The starting design is a 63-residue minibinder made of two helices joined by a short loop, modelled lying across a mostly helical face of an Immunity protein 30 domain-containing protein from Flavobacterium.

Target: MSDQIASLKKYIESNLDESGDFWEYIIRHDVIDFISNLDQKDSENFSIEILNWNENILYRLADEILFSKNEYIDKDYLYCFIFLKTYDTEYLDYLSQNLFSCFNDLNLEKIPLDFFLQMKEKIERFYIIKNGKENVNDFTRSLNDIINQKMKKI

Starting design: MTKEERLKEEDEELFRRAYAEKSDLLGRLSESDSEEEYIALREEILEVSRIYAKEYLELRREQ

Computed backbone of the complex, before any changes:
Amino acid sequence: MSDQIASLKKYIESNLDESGDFWEYIIRHDVIDFISNLDQKDSENFSIEILNWNENILYRLADEILFSKNEYIDKDYLYCFIFLKTYDTEYLDYLSQNLFSCFNDLNLEKIPLDFFLQMKEKIERFYIIKNGKENVNDFTRSLNDIINQKMKKI
Amino acid sequence: MTKEERLKEEDEELFRRAYAEKSDLLGRLSESDSEEEYIALREEILEVSRIYAKEYLELRREQ
């Protein structure tokens, strides 16, 4: 792991106890800038290294990956992976706010069918617990359409 | 065949293998009634997913 990636991880770790407002208005901009300035090699290493980071770090990183100006990172793929790695219900609630913005036409082919199947199971389980079964179907309609389209290619 | 076309075919094969390995696990996960079974299945699916994600991302590093 490069010194830059280790420094980013430590910066996030040292601020995990801060409020969401402190994160939104102060820390996230530092993280976005850091990610945006990674060169190609560090960006590729970053993408692999975070696959093993704990969910308490990753849920705070996901939006900053999406909002970064880094062309070397597969942002939607990593966001979806972070969502799949996350099981804490408060973290899932946080991540769900931007999950569906990842489902644009340009990136749908890069995200595999099994990710969408896992997302569906996780979203259905989470929303049944929180809101009841009927609300889940309205919420997952676009996800079901994506799954159906990908299943036809198999 | 171009480099881009070859990479796309490798991605599709990788994704097909990942789906084939996880499809039974995902069905069992959605039907699980015990917390212990759910946790065991989700960890197994996650480990498989991490392995395939690393392979997918490493394909990009070597271009």

The binder's first helix runs along the target from Glu109 to Arg125. Its second crosses the target's Tyr87, Phe81 and Tyr77 and ends near Ile48 and Glu44. However believable they look, all the structures and binding effects here are computed, and none has been measured.

The first candidate is F15W. The binder's Phe15, in the first helix, rests against target Lys110 and Pro112. In the model, F15W makes the binder far less sticky toward the target. No reliable bound arrangement emerges, so one can only suspect that the larger indole ring does not fit there.

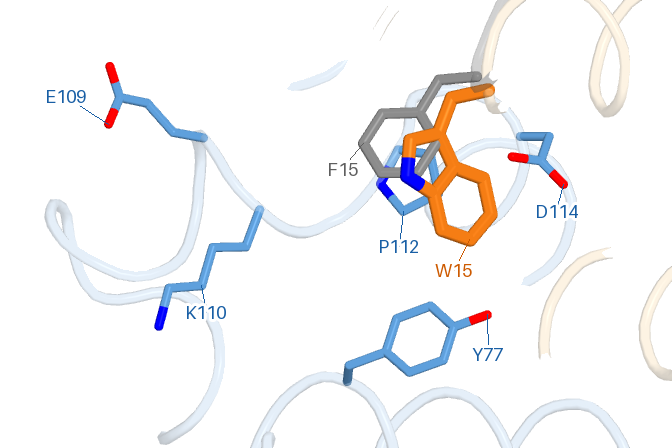
F15W beside target Lys110 and Pro112, with the old side chain in gray, the new one in orange and target residues in blue. Here and below, any dashes link polar atoms that lie close in one sampled model; some don't hold up in repeat predictions, and the text doesn't count them.

Next is I45R, in the second helix, where the binder's Ile45 leans on target Gln118. As a result, predicted affinity drops sharply, and the binder's placement becomes uncertain. A long, charged arginine is probably hard to accommodate where a compact hydrophobic side chain sat, even with target acids nearby.

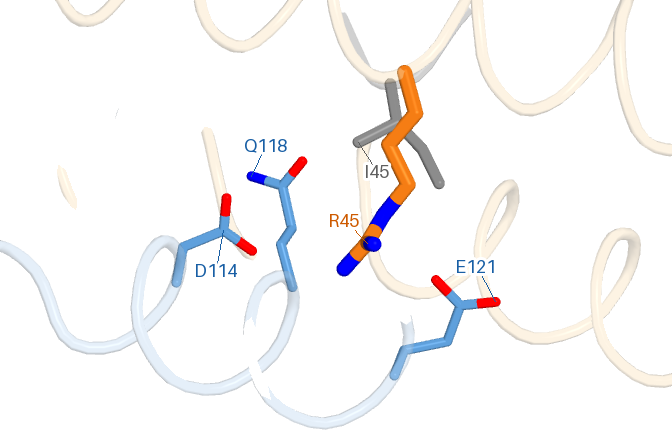
I45R near target Asp114, Gln118 and Glu121.

F15V takes the ring that meets target Lys110 and Pro112 down to a small branched side chain. With it in place, the binder is predicted to underperform the working design. Valine keeps Pro112 but loses Lys110, and binder Tyr19, Ser32 and Arg61 each give up a contact. Together with the tryptophan result, this suggests that phenylalanine is about the size this spot takes.

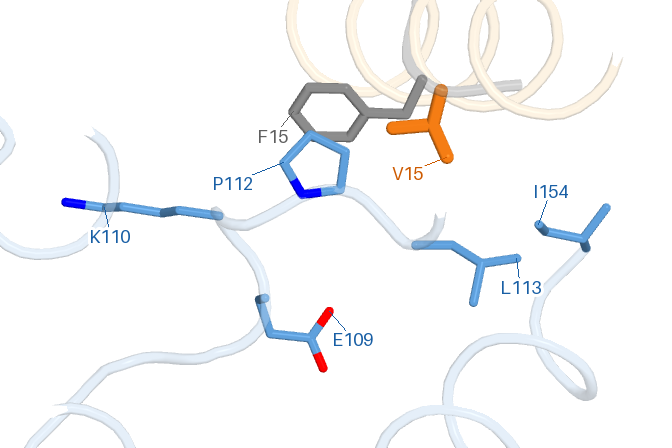
F15V near target Lys110 and Pro112.

K8R+Y19I alters two positions in the first helix. The binder's Lys8 forms a salt bridge with target Glu109, and Tyr19 lies against target Leu113, Leu117 and Ile154. What follows for predicted binding is severe impairment, with no dependable complex. Arginine keeps the charge, so the loss of tyrosine's broad ring is a tempting explanation, but neither edit is tested alone.

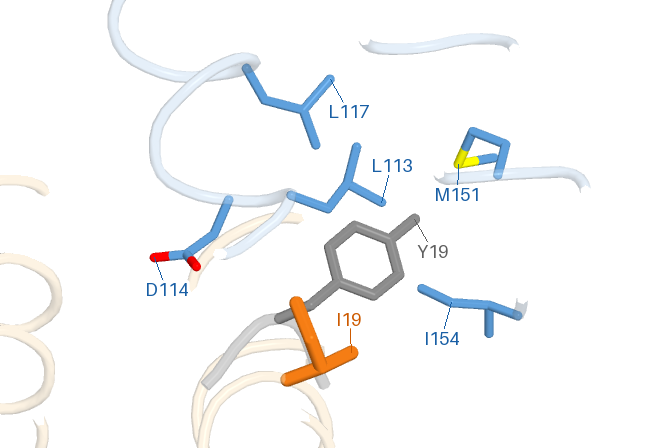
Y19I near target Leu113, Leu117 and Ile154.

Y56E replaces a second-helix tyrosine that hydrogen-bonds to target Asp74 and packs against target Tyr77. The edit renders the modelled binder much less sticky, and it finds no convincing way to sit. Glutamate gives up the ring and brings a negative charge toward Asp74, either of which could hurt.

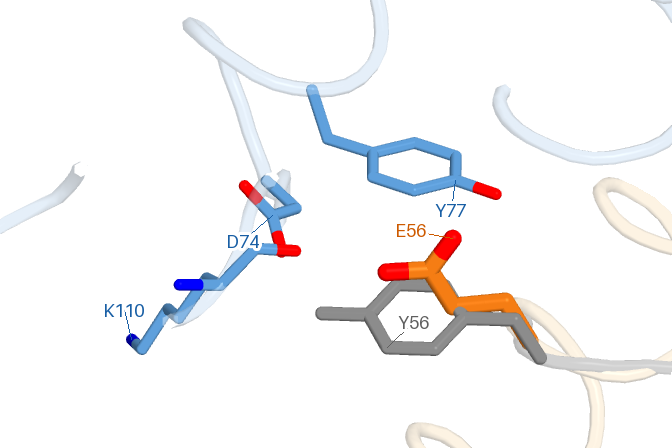
Y56E, laid onto the earlier design's pose, near target Asp74 and Tyr77.

L29V comes near the end of the first helix, where the binder's Leu29 touches target Glu121 and makes a backbone hydrogen bond to target Arg125. Computed affinity falls steeply as a result, leaving no trustworthy pose. Valine is shorter and less comfortable in a helix, so it may both miss Glu121 and disturb that backbone.

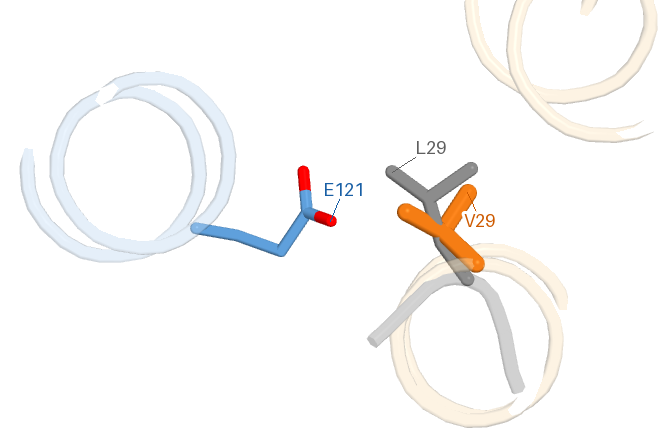
L29V beside target Glu121.

K22A trims the binder lysine that lies along target Asp114 and forms a salt bridge with it. With alanine there, the binder is predicted to fall far behind the working design. The model cannot place it with confidence, plausibly because the charge pair and the packing go at once.

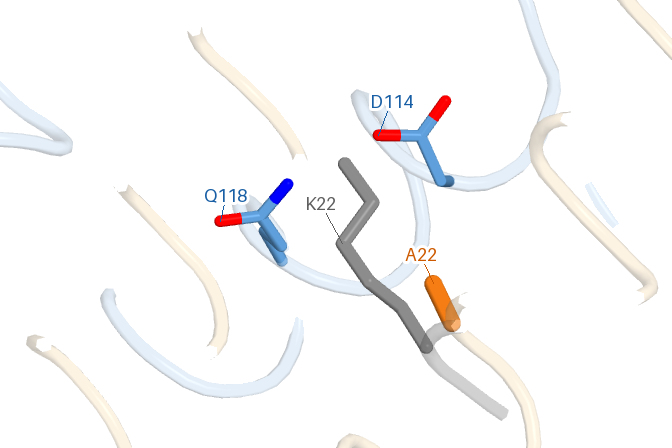
K22A near target Asp114 and Gln118.

One helical turn away, A18D changes a binder alanine that only grazes target Asp114. The computed consequence is a major impairment of binding. There is no settled complex to inspect, but repulsion between neighboring carboxylates is the likely cause.

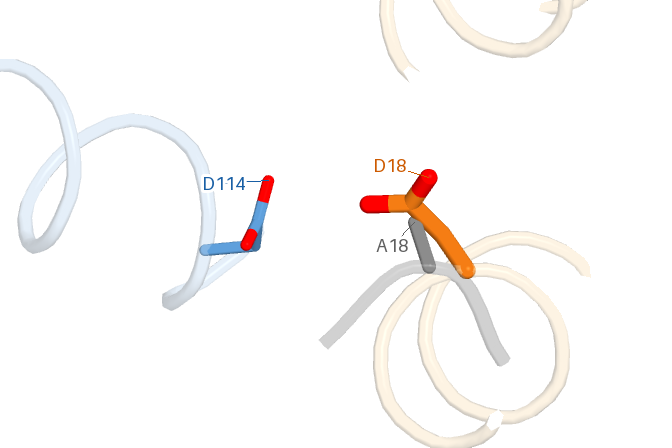
A18D beside target Asp114.

L26D swaps out the binder leucine that nestles against target Leu117 and Gln118. It leaves the binder far less sticky in the prediction, without a credible docking position. Aspartate probably loses the hydrophobic contact, and it carries a negative charge in between target Asp114 and Glu121.

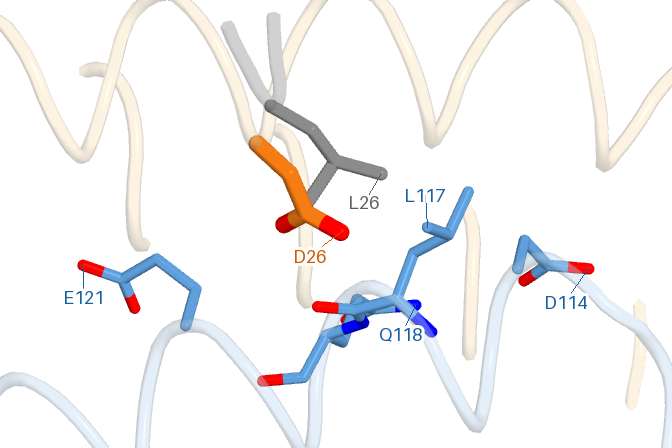
L26D, laid onto the earlier design's pose, near target Asp114, Leu117, Gln118 and Glu121.

A18S adds a hydroxyl to the binder alanine at the edge of target Asp114. As a result, predicted affinity increases, and this becomes the working design. Ser18 hydrogen-bonds to Asp114, and binder Lys22 gains a hydrogen bond to target Gln118, although Leu26 slips off target Leu117. A small neutral donor seems to suit a carboxylate that another acid would repel.

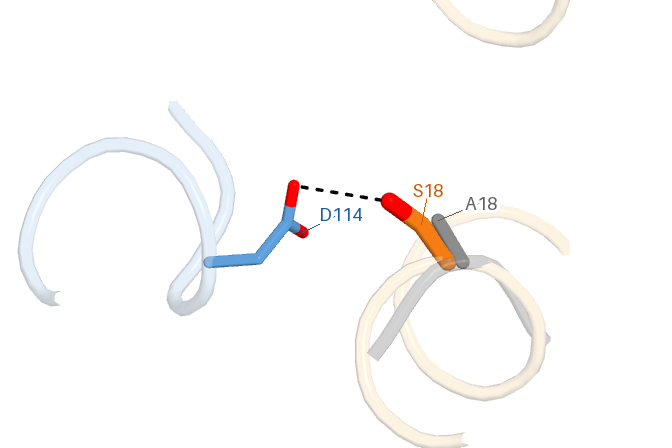
A18S beside target Asp114.

L46Y is in the middle of the second helix, where the binder's leucine starts out packed against target Lys85. With tyrosine in place, the binder is expected to do much worse than the working design. No firm pose results, perhaps because the long, rigid ring crowds the target surface around Phe81 and Leu84.

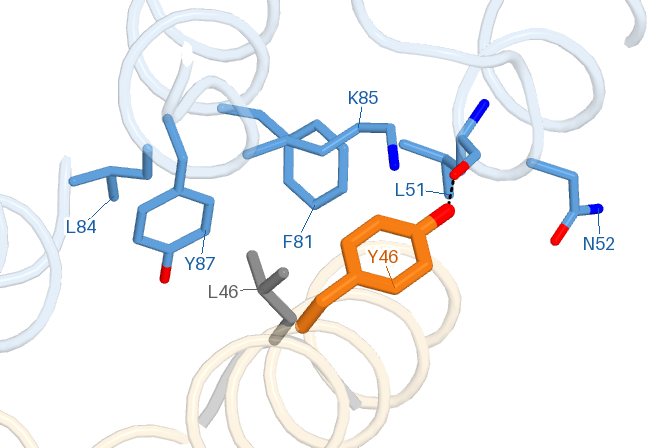
L46Y near target Phe81, Leu84 and Lys85.

R42S shortens a second-helix arginine that rests on target Tyr87. What follows for modelled binding is enhancement, so the edit is kept. Ser42 still touches Tyr87 and now hydrogen-bonds to both it and target Gln118. Binder Tyr38 picks up target Tyr87 and Lys122, and Ser32 adds a backbone hydrogen bond to target Arg125. Meanwhile, binder Ser18 loses its bond to Asp114, and Tyr19 leaves Leu117 and Ile154. The smaller side chain may let the loop end of the binder settle closer.

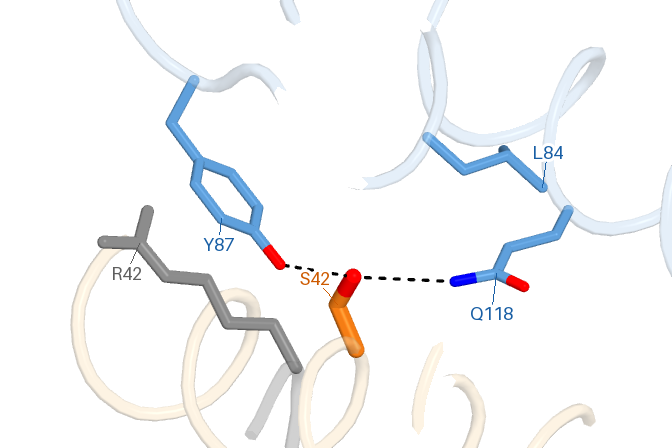
R42S near target Tyr87 and Gln118.

L26Y+S30N+K54R touches both helices. The binder's Leu26 now packs against target Asp114 and Gln118, Ser30 brushes target Glu121 and Arg125, and Lys54 only just reaches target Ile48. Together these edits make the modelled binder far less sticky, with no clear bound state. Crowding by Tyr26 is one possibility, but the three effects cannot be separated.

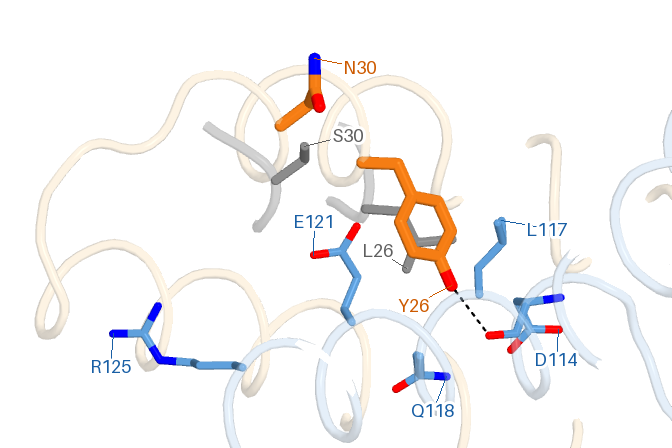
L26Y and S30N near target Asp114, Gln118, Glu121 and Arg125.

I39V+S49Q is confined to the second helix, where Ile39 contacts target Tyr87 and Ser49 sits against target Phe115. Computed affinity rises as a result, and both edits are carried forward. Val39 keeps Tyr87, while Gln49 packs among target Tyr77, Phe81 and Phe115 and hydrogen-bonds to Tyr77. Glutamine's reach and polar tip look well suited to this aromatic patch, though the pair shares the credit.

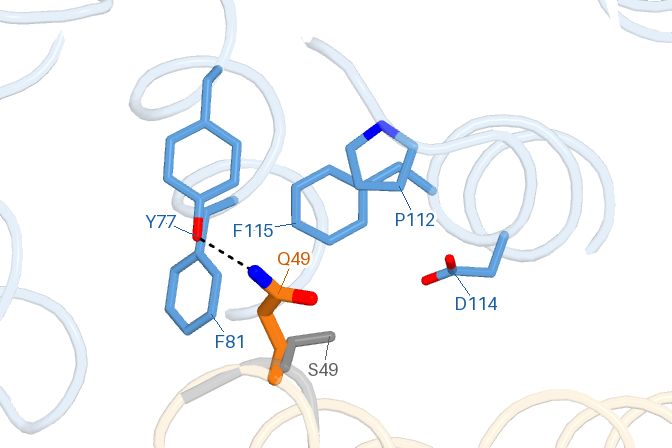
S49Q near target Tyr77, Phe81 and Phe115.

R50I replaces a binder arginine that hydrogen-bonds to target Asn52 and the backbone of Leu51, packs against those residues and Phe81, and sits near the like charge of target Lys85. With isoleucine in place, the binder is predicted to trail the working design badly. Ile50 retains only Phe81, and binder Glu43 loses its hold on target Lys85 and Tyr87. The arginine's hydrogen bonds apparently outweigh any repulsion.

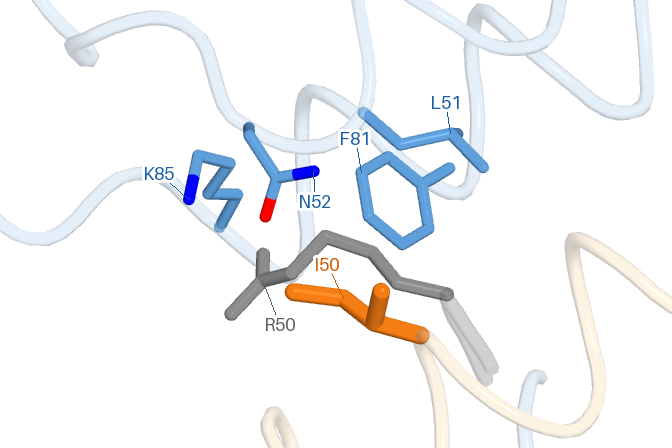
R50I near target Leu51, Asn52, Phe81 and Lys85.

R61K is near the binder's C-terminus, where Arg61 forms a salt bridge with target Glu44 and hydrogen-bonds to target Asn45 and the backbone of Lys41. The predicted effect on binding is an impairment. Lys61 makes no lasting contact, and binder Gln49 stops packing on target Tyr77. Charge alone seems insufficient, since lysine lacks the spread of donors that a guanidinium group offers.

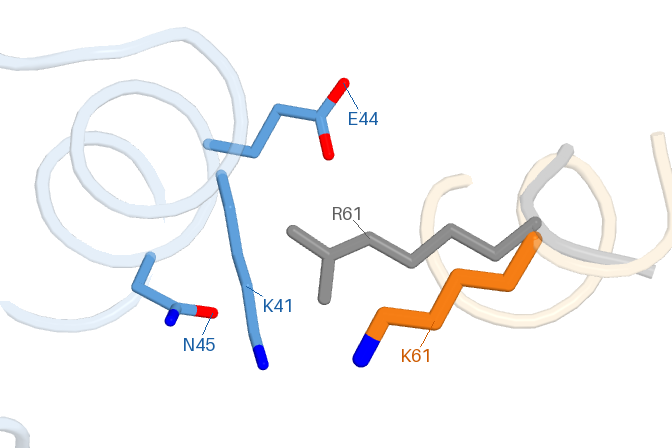
R61K near target Lys41, Glu44 and Asn45.

R61Y puts an aromatic ring in place of that same link to target Lys41, Glu44 and Asn45. It renders the binder much less sticky by prediction, and the pose is left in doubt. Tyrosine supplies neither the charge nor the multiple donors, which may explain why it fares worse than lysine.

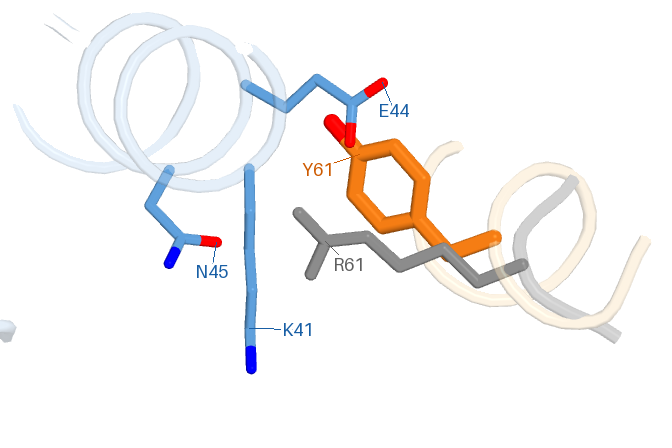
R61Y, laid onto the earlier design's pose, near target Lys41, Glu44 and Asn45.

Y38F+V39R+Y56K changes three second-helix residues. Tyr38 lies against target Lys122 and Arg125, Val39 touches target Tyr87, and Tyr56 by now has no steady partner. As a result, predicted affinity increases, and all three enter the working design. Phe38 packs against target Tyr87, Glu121, Lys122, Arg125 and Phe126, Arg39 stays on Tyr87, and Lys56 remains unengaged. Binder Ser30 gains a hydrogen bond to target Glu121 and Glu35 meets target Phe126, while Ser42 and Glu43 shed some contacts. Dropping the hydroxyl may let the ring at 38 sit deeper, but no edit is isolated. Losing Tyr56 is tolerated here, unlike in Y56E, perhaps because its contacts have already gone or because the new charge is positive.

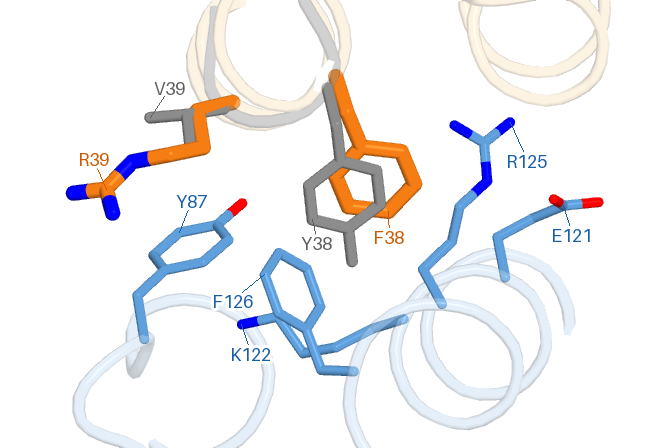
Y38F and V39R near target Tyr87, Glu121, Lys122, Arg125 and Phe126.

L57F enlarges a second-helix leucine that rests on target Glu44. With it in place, the binder is expected to bind less well than the working design. Phe57 adds target Ile48, but binder Arg61 loses its links to target Glu44 and Lys41, and Arg50 loses its hydrogen bond to target Asn52. The ring seems to gain its packing by displacing more valuable polar contacts.

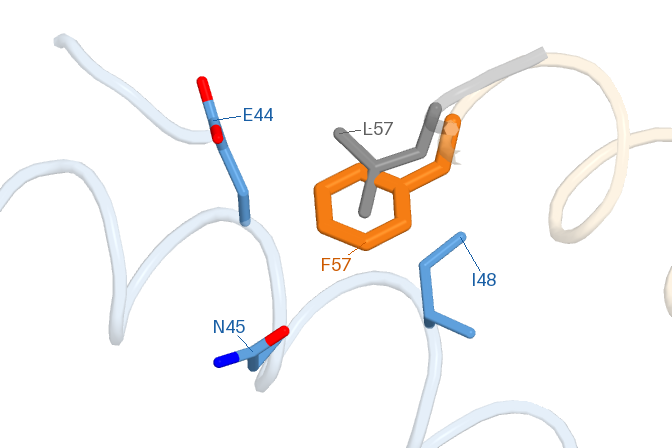
L57F near target Glu44, Asn45 and Ile48.

The best design overall is therefore the one reached with Y38F+V39R+Y56K, which differs from the start by A18S+Y38F+I39R+R42S+S49Q+Y56K. It is predicted to bind far better than the starting design, with a confidently modelled interface.

Final design: MTKEERLKEEDEELFRRSYAEKSDLLGRLSESDSEEEFRALSEEILEVQRIYAKEKLELRREQ

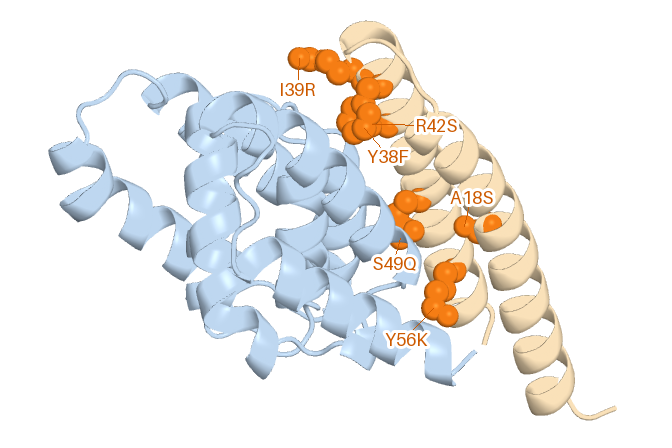
The final complex, with the target in pale blue, the binder in pale orange and the side chains that differ from the start as orange spheres.

For this target, the predictions favor a long interface carried mainly by the binder's second helix, the loop and the later part of the first helix. In that first helix, they favor Lys22 paired with target Asp114, and leucines at 26 and 29 against target Leu117, Gln118 and Glu121. Ser30 and Ser32 then hydrogen-bond to target Glu121 and Arg125. A small neutral residue suits position 18, although its hydrogen bond does not persist. Positions 15 and 19 also drop out of the final interface, so the evidence for keeping their rings applies to the starting pose.

In the second helix, the favored pattern is a phenylalanine at 38 between target Tyr87 and Phe126, a small hydrogen-bonding side chain at 42, and medium aliphatic ones at 45, 46 and 57. Glutamine at 49 reaches the target's aromatic patch, though it and Phe38 are only tested alongside other edits. Arginines at 50 and 61 tie the binder to the target's polar groups around Asn52 and Glu44, supported by salt bridges from binder Glu43 to target Lys85 and from binder Arg60 to target Glu44.

The predictions argue against acids facing target Asp114 or Asp74, charges in place of the aliphatic contacts at 26 and 45, and bulky rings at 46 or 57. They also discourage giving up the arginines at 50 and 61, where even the switch to lysine at 61 carries a predicted cost.